# Minibinder design against a DUF4440 domain-containing protein

Target, a DUF4440 domain-containing protein or one domain of it: MSARDESGRTIDQAEEAIQAAMRASDLAELDLLIADDLAFSGPDGAVVGKAADLEAHRTGATRFERIEETLRRTTETPEGGTTETTAVATVWNEGRWVDVSLRWVRDWRIIDGRWQVASGSVTILG

Starting minibinder, 93 residues: SAAVWPWRGMLLLYRLKKVMKDDISPETRAKLEELKGRFEKIFKQMREHRARGDTSPAGVREGAELIEELKALRPEAAKVVTAAEDAVAAKRQ

Modelled complex:
Amino acid sequence: MSARDESGRTIDQAEEAIQAAMRASDLAELDLLIADDLAFSGPDGAVVGKAADLEAHRTGATRFERIEETLRRTTETPEGGTTETTAVATVWNEGRWVDVSLRWVRDWRIIDGRWQVASGSVTILG
Amino acid sequence: SAAVWPWRGMLLLYRLKKVMKDDISPETRAKLEELKGRFEKIFKQMREHRARGDTSPAGVREGAELIEELKALRPEAAKVVTAAEDAVAAKRQ
Repeated sequence: MSARDESGRTIDQAEEAIQAAMRASDLAELDLLIADDLAFSGPDGAVVGKAADLEAHRTGATRFERIEETLRRTTETPEGGTTETTAVATVWNEGRWVDVSLRWVRDWRIIDGRWQVASGSVTILG
Repeated sequence: SAAVWPWRGMLLLYRLKKVMKDDISPETRAKLEELKGRFEKIFKQMREHRARGDTSPAGVREGAELIEELKALRPEAAKVVTAAEDAVAAKRQ
């Protein structure tokens, strides 16, 4: 039996929601799904906080025209859980749309009654 | 969600490495090799800095300086990488 936040979302439903919000650059939904103290690691260990992540979506510096999930692995604990996904994506990068395969790891917690990402990482696949 | 500056640089490095596998001029290859080295050095320093876990004011400043180096390198490198990609695409037309 999967844990649910106050809106009735499982962690997998939260993962689906954040991917949709990323595709749409939905700042309001991203604000609800991302913890204020977010520590998100880039491919070589650079750490990004919530304000910088939202700003990238706001300005269009980061855009996802497509995210097509190919794998998901979910691990739950009473206080939270982890989603690991791989996807084929089309990403805006420095003036060009780039087709790339990516792996996200997101560490979720229930904060203020909502699933929120508190940490994680992204890796470029092959 | 998505990384900002280091992520943007890592995608650019990915593009750089990809275009270097194609039929590019020796001059372009030399420019891309130099840029590749600069990115890899910055990313190595960032990984080492993070591994040290230095939260002192000097440590925080060091991390910020690496981010600024990456910010400065990114637009310079993007011009060269994009030009190389365009040249490769033109040959395939």

The site on the target includes a loop carrying P43 and D44, a nonpolar strand surface formed by V98, V100, V122 and I124, and a polar turn around N93, E94 and R96. In the starting design, binder helix 1 lies across this site, with its W7, L11 and Y14 against nonpolar side chains and its R8, L12 and R15 at the turn. Helix 2 meets target D44 and G45, and helix 3 meets target E94 and R96.

All structures and binding outcomes here are computed predictions, not experimental measurements. Each trial changes the binder and is compared with the parent, the best design up to that point.

## Helix 1 and the flanking helix 3

Trial 1 changes P to N at position 6 and T to N at position 82, and the result is expected to be a stronger binder. In helix 1, the proline rests against target A46; the asparagine keeps that contact and hydrogen bonds to target D44. In helix 3, the threonine only grazes the turn, whereas N82 hydrogen bonds to the backbone of target E94 and lies against target R96. The binder also repositions, and its R50 gains a salt bridge to target D44. The added polar contacts may explain the gain, but neither change can be credited alone. Both are carried forward.

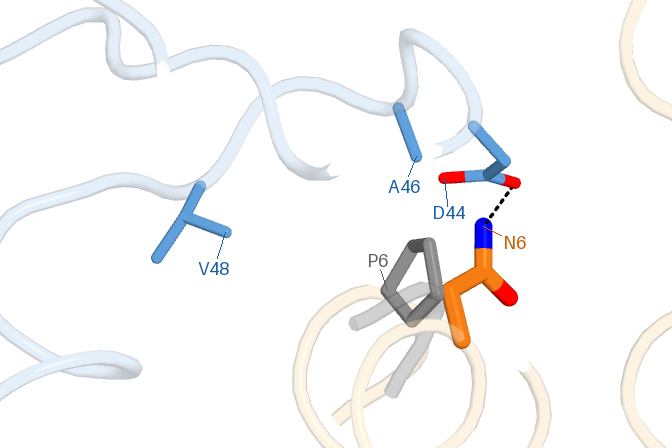
P to N at position 6 beside target D44, A46 and V48, with the old side chain in gray, the new one in orange and target residues in blue. Only one of the repeated predictions is pictured each time, with dashes for its possible hydrogen bonds; the text goes by what most predictions agree on, which may be fewer bonds.

Trial 2, L to V at position 16, gives a predicted gain. Neither side chain at this helix 1 position makes lasting contact with the target, so the effect is presumably indirect. Binder Y14 gains a hydrogen bond to the backbone of target D99, and binder R47 gains a salt bridge to target D44, while the hydrogen bonds from binder N6 and N82 disappear. V16 joins the parent.

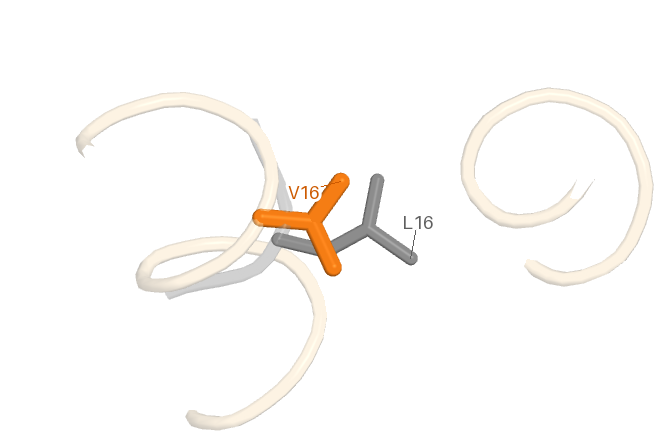
L to V at position 16, with no target residue near enough to be drawn.

Trial 3 combines N to L at position 6 with E to W at position 85 and scores about level with the parent. L6 only brushes target D44 and A46, loosening the asparagine's contact with A46. W85 exchanges the glutamate's salt bridge to target R96 for nonpolar contact with target V98. The effects may be small or may cancel, and neither change is kept.

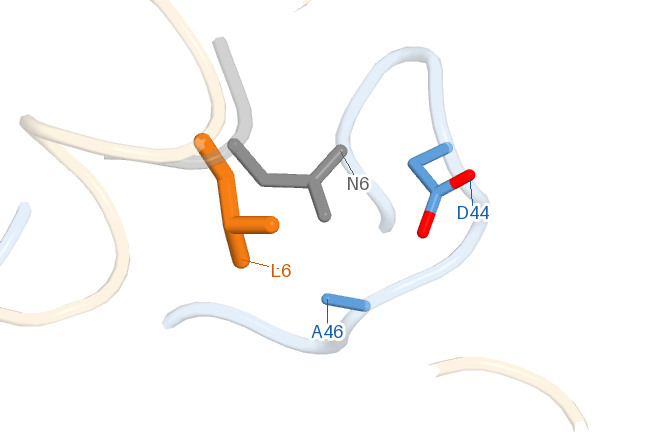
N to L at position 6, with target D44 and A46.

Trial 4 changes V to A at position 4 and M to S at position 10, a pair disfavored by the calculation. The alanine loses the valine's contact with target A56. The methionine spans target P43 and D44, but the serine reaches only P43. The binder settles differently, and its A3, R15 and R47 lose some packing. Reduced nonpolar coverage is a plausible cause, although this trial cannot divide the loss between the changes. Both are discarded.

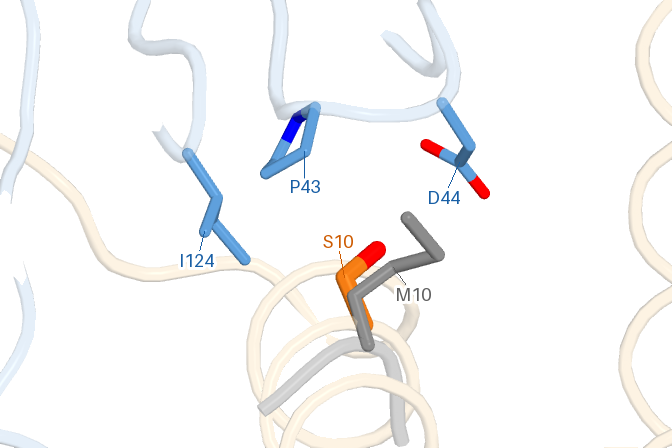
M to S at position 10, with target P43, D44 and I124.

Trial 5, R to I at position 74, is superior by the score. The arginine in helix 3 lies against target E94 and forms a salt bridge with it; the isoleucine keeps the contact without the charge. Binder N82 regains its hydrogen bond to the E94 backbone, while binder E85 loses its salt bridge to target R96. Because binder R8 already pairs with E94, the arginine at 74 may be redundant, and a less flexible nonpolar side chain may seat the turn better. I74 is carried forward.

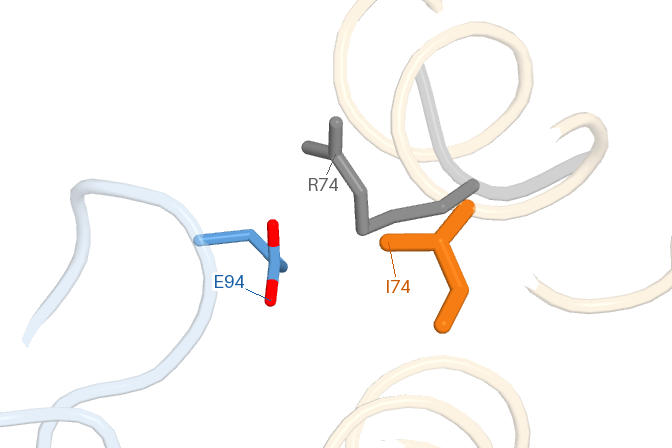
R to I at position 74, with target E94.

Trial 6 makes the change V to A at position 4 alone, with no appreciable predicted effect. In this parent the valine only skims target A52, A56 and A61, and the alanine is similarly peripheral. This points to the serine at position 10 as the likelier source of the loss in trial 4, though the parents differ. V4 stays.

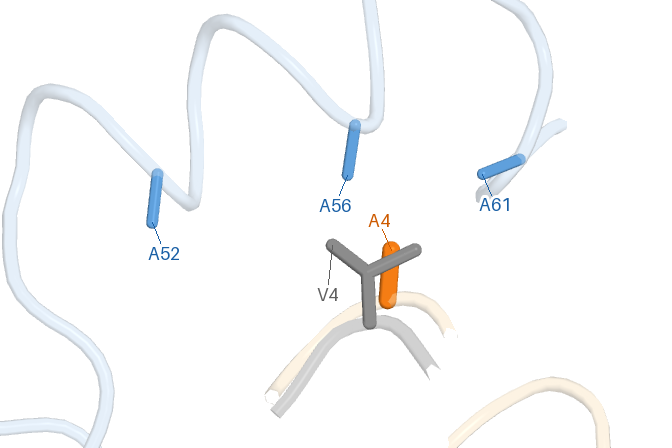
V to A at position 4, with target A52, A56 and A61.

## The strand from target R96 to V100

Trial 7 changes N to S at position 82 and E to R at position 85, and the calculation has no clear preference. The shorter serine loses the hydrogen bond to the backbone of target E94 and most of the contact with target R96. At position 85, the glutamate is only marginally in reach of R96, and the arginine finds no regular partner. These helix 3 contacts appear dispensable, and the parent stands.

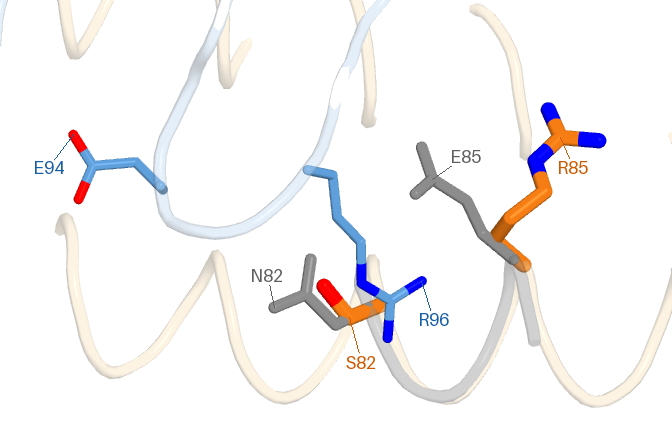
N to S at position 82 and E to R at position 85, with target E94 and R96.

Trial 8, Y to V at position 14, is expected to bind about as well as the parent. The tyrosine covers target V98, V100 and I124 and hydrogen bonds to the backbone of target D99. The valine retains only the I124 contact. Binder K18 takes over the bond to D99, which may compensate in part, but the contacts do not explain why the lost packing costs so little. The change is not kept.

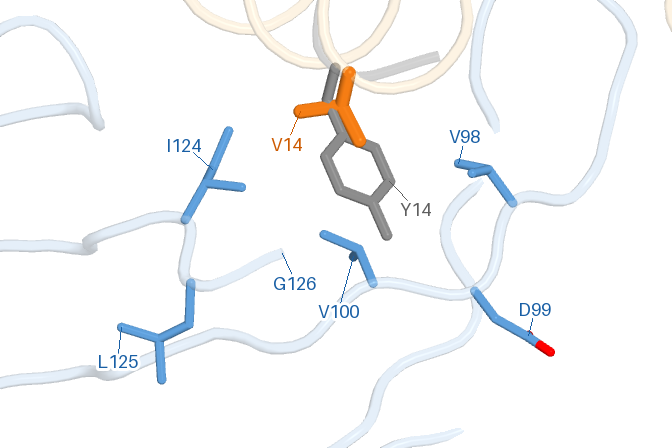
Y to V at position 14, with target residues including V98, D99, V100 and I124.

Trial 9 restores the starting residue with N to T at position 82 and is neutral by the score. The threonine gives up the hydrogen bond to target E94 and most of the contact with target R96, while binder E85 recovers its salt bridge to R96. The gain in trial 1 may therefore owe more to position 6, although the intervening changes leave this uncertain. N82 remains.

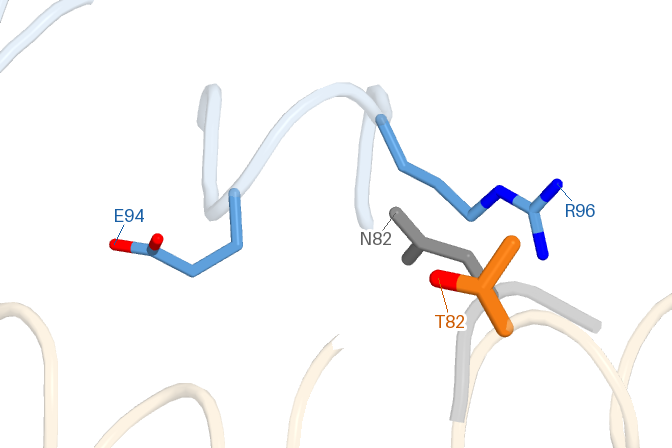
N to T at position 82, with target E94 and R96.

Trial 10, K to R at position 18, brings neither a predicted gain nor a loss. The lysine scarcely reaches target D99, whereas the longer arginine hydrogen bonds to its backbone. Binder R15 meanwhile loses packing against target N93. A bond at the rim competes with water and may add little, and the parent keeps K18.

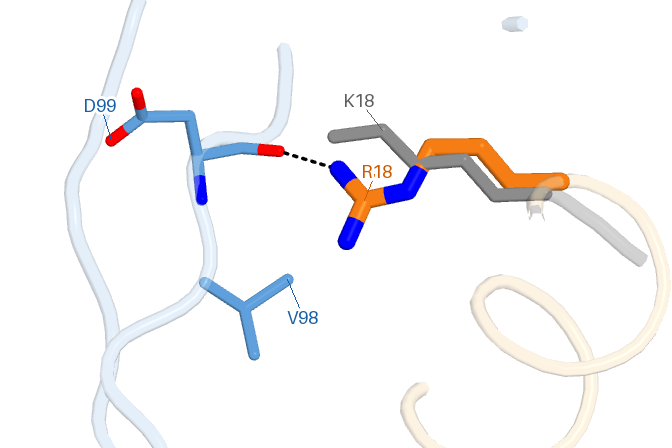
K to R at position 18, with target V98 and D99.

## The target's E94 turn and D44 loop

Trial 11, L to P at position 12, produces a large predicted loss. The leucine sits against target E94, while the proline contacts target N93 instead. The binder moves on the target, its R8 loses a backbone hydrogen bond to N93, and its R47 separates from target D44. Proline lacks the amide hydrogen needed within a helix, so it probably distorts helix 1, which carries much of the interface. The change is rejected.

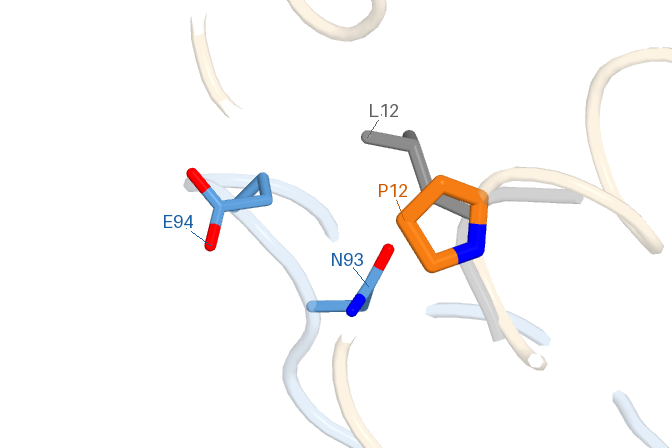
L to P at position 12, with target N93 and E94.

Trial 12, F to Y at position 43, leaves the score essentially unchanged. Either ring on helix 2 rests against target D44, and the added hydroxyl makes no hydrogen bond to the target. D44 gains a bond from binder N6 and loses its salt bridge with binder R47, possibly an even exchange. F43 is retained.

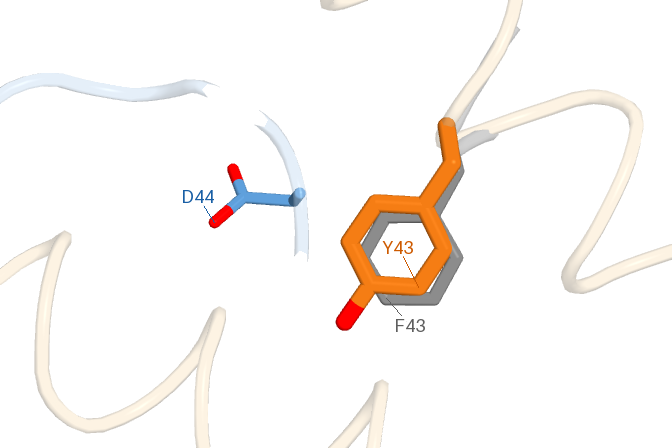
F to Y at position 43, with target D44.

Trial 13, R to K at position 8, is comparable to the parent by the calculation. The lysine preserves the backbone hydrogen bond to target N93 and adds contact with target A61, but lacks the arginine's salt bridge to target E94. Together with trial 5, this suggests that pairing the charge of E94 contributes little. The parent is unchanged.

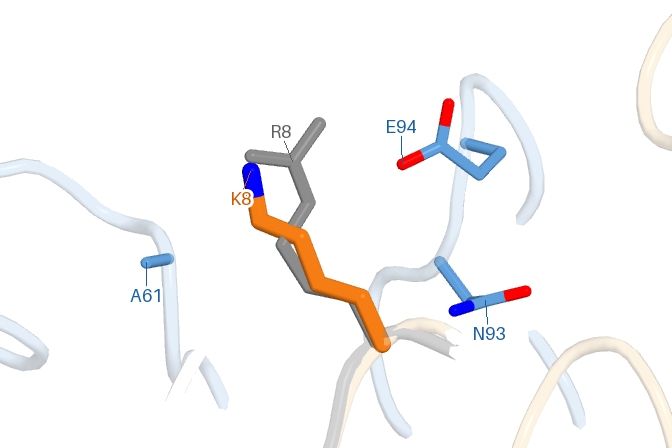
R to K at position 8, with target A61, N93 and E94.

Trial 14, R to D at position 15, is expected to give a weaker binder. The arginine hydrogen bonds to the side chain and backbone of target N93 and lies along target R96 and V98, despite sharing a positive charge with R96. The aspartate removes that repulsion but keeps only the V98 contact. Arginine's reach and hydrogen bond donors seem to matter more here than charge matching, and R15 stays.

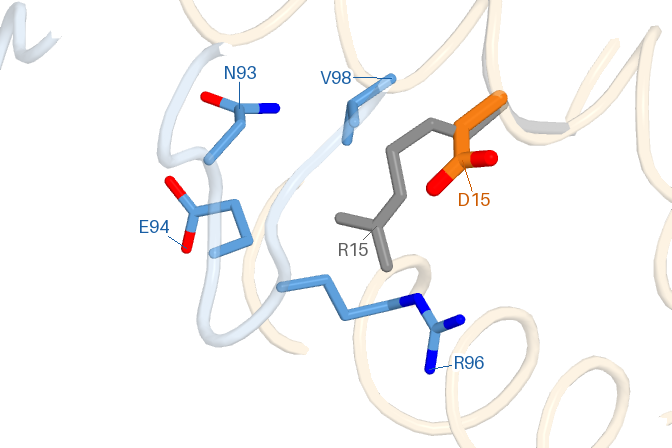
R to D at position 15, with target N93, E94, R96 and V98.

## The rim and the helix 1 face

Trial 15, E to I at position 85, makes no clear difference to the prediction. The glutamate has only glancing contact with target R96, and the isoleucine does not engage the target. This agrees with the neutral paired trials that place tryptophan or arginine here. The change is not adopted.

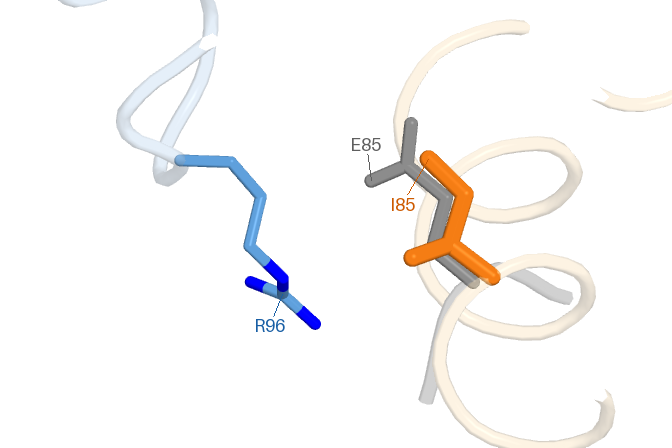
E to I at position 85, with target R96.

Trial 16, Y to R at position 14, is on a par with the parent by the score. The arginine keeps the tyrosine's contact with target V100 and its bond to the D99 backbone, and adds a bond to the backbone of target G126. It gives up packing against target V98 and I124. With valine also tolerated, the position does not appear to require an aromatic ring. Y14 remains.

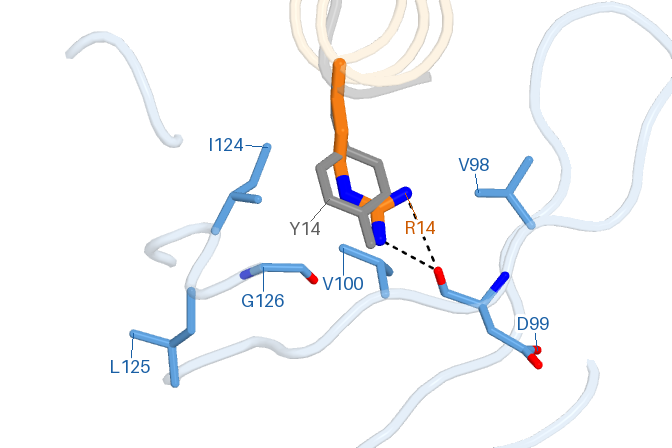
Y to R at position 14, with target residues including V98, D99, V100, I124 and G126.

Trial 17, L to K at position 12, is inferior by the score. Like the leucine, the lysine lies against target E94, and it adds a salt bridge there and a hydrogen bond to target N93. However, binder A78 and N82 lose their contacts with E94. The new bonds may not repay the cost of confining a charge where helices 1 and 3 meet the turn. The lysine is dropped.

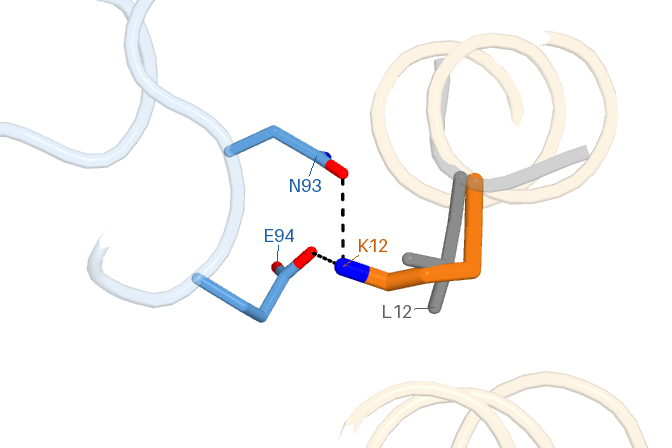
L to K at position 12, with target N93 and E94.

Trial 18, L to Y at position 12, is disfavored by the calculation. The tyrosine extends the leucine's contact to target N93 and hydrogen bonds to target E94. Binder R15 loses its bond to the N93 backbone, and binder W7 loses contact with target F64. The ring may crowd the turn, and all the replacements tried here fit a preference for a medium-sized, nonpolar, helix-forming residue. L12 is kept.

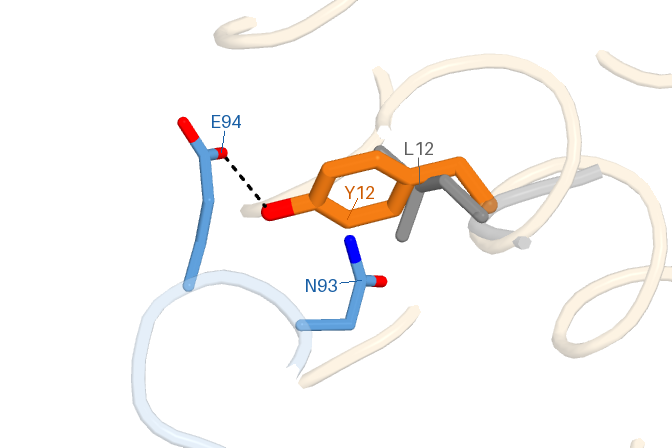
L to Y at position 12, with target N93 and E94.

Trial 19, A to P at position 2, is predicted to be neutral. Neither residue holds a contact with the target. Proline is generally accommodated at the start of a helix, which probably explains the contrast with position 12. The change is not carried forward.

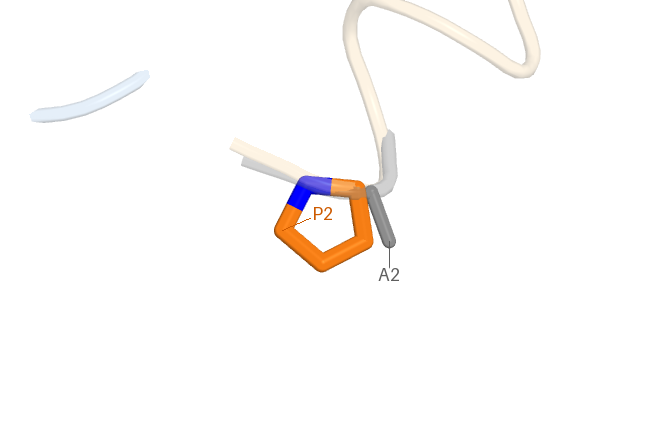
A to P at position 2, with no target residue near enough to be drawn.

## The complete interface

The best design overall comes from trial 5: SAAVWNWRGMLLLYRVKKVMKDDISPETRAKLEELKGRFEKIFKQMREHRARGDTSPAGVREGAELIEELKALIPEAAKVVNAAEDAVAAKRQ

It carries P to N at position 6, L to V at position 16, R to I at position 74 and T to N at position 82. It is far superior to the starting design by the score, and its interface is predicted with confidence.

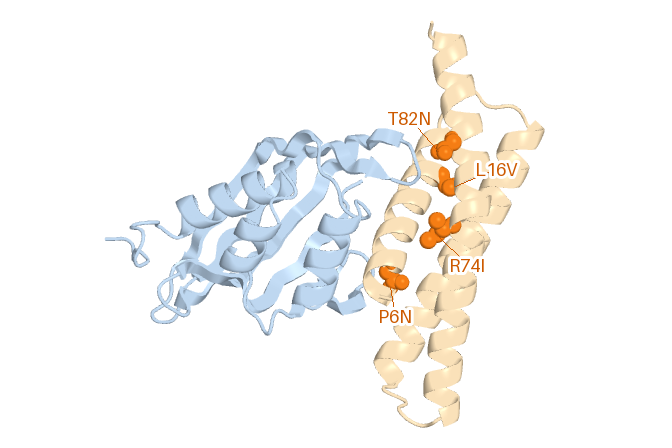
The whole final complex, with the target in pale blue, the binder in pale orange and side chains that differ from the start as orange spheres.

The predictions favor an unbroken helix 1 fitted closely to the target's N93 and E94. The clearest preferences on the binder are leucine at position 12, a long hydrogen bond donor such as arginine at 15, and nonpolar isoleucine over arginine at 74. Valine is favored over leucine at 16, apparently indirectly. Methionine at 10 and asparagine at 6, near the target's D44 loop, have support only from paired changes. Binder W7 and L11 cover nonpolar target surface, and binder R50 and D86 pair with target D44 and R96 respectively, but no trial tests them.

Binder positions 2, 4, 8, 14, 18, 43, 82 and 85 tolerate substitution, and extra polar contacts alone do not ensure a predicted gain. The calculation argues against proline, lysine or tyrosine at position 12, a short acidic residue at 15 and, less certainly, a small polar residue at 10.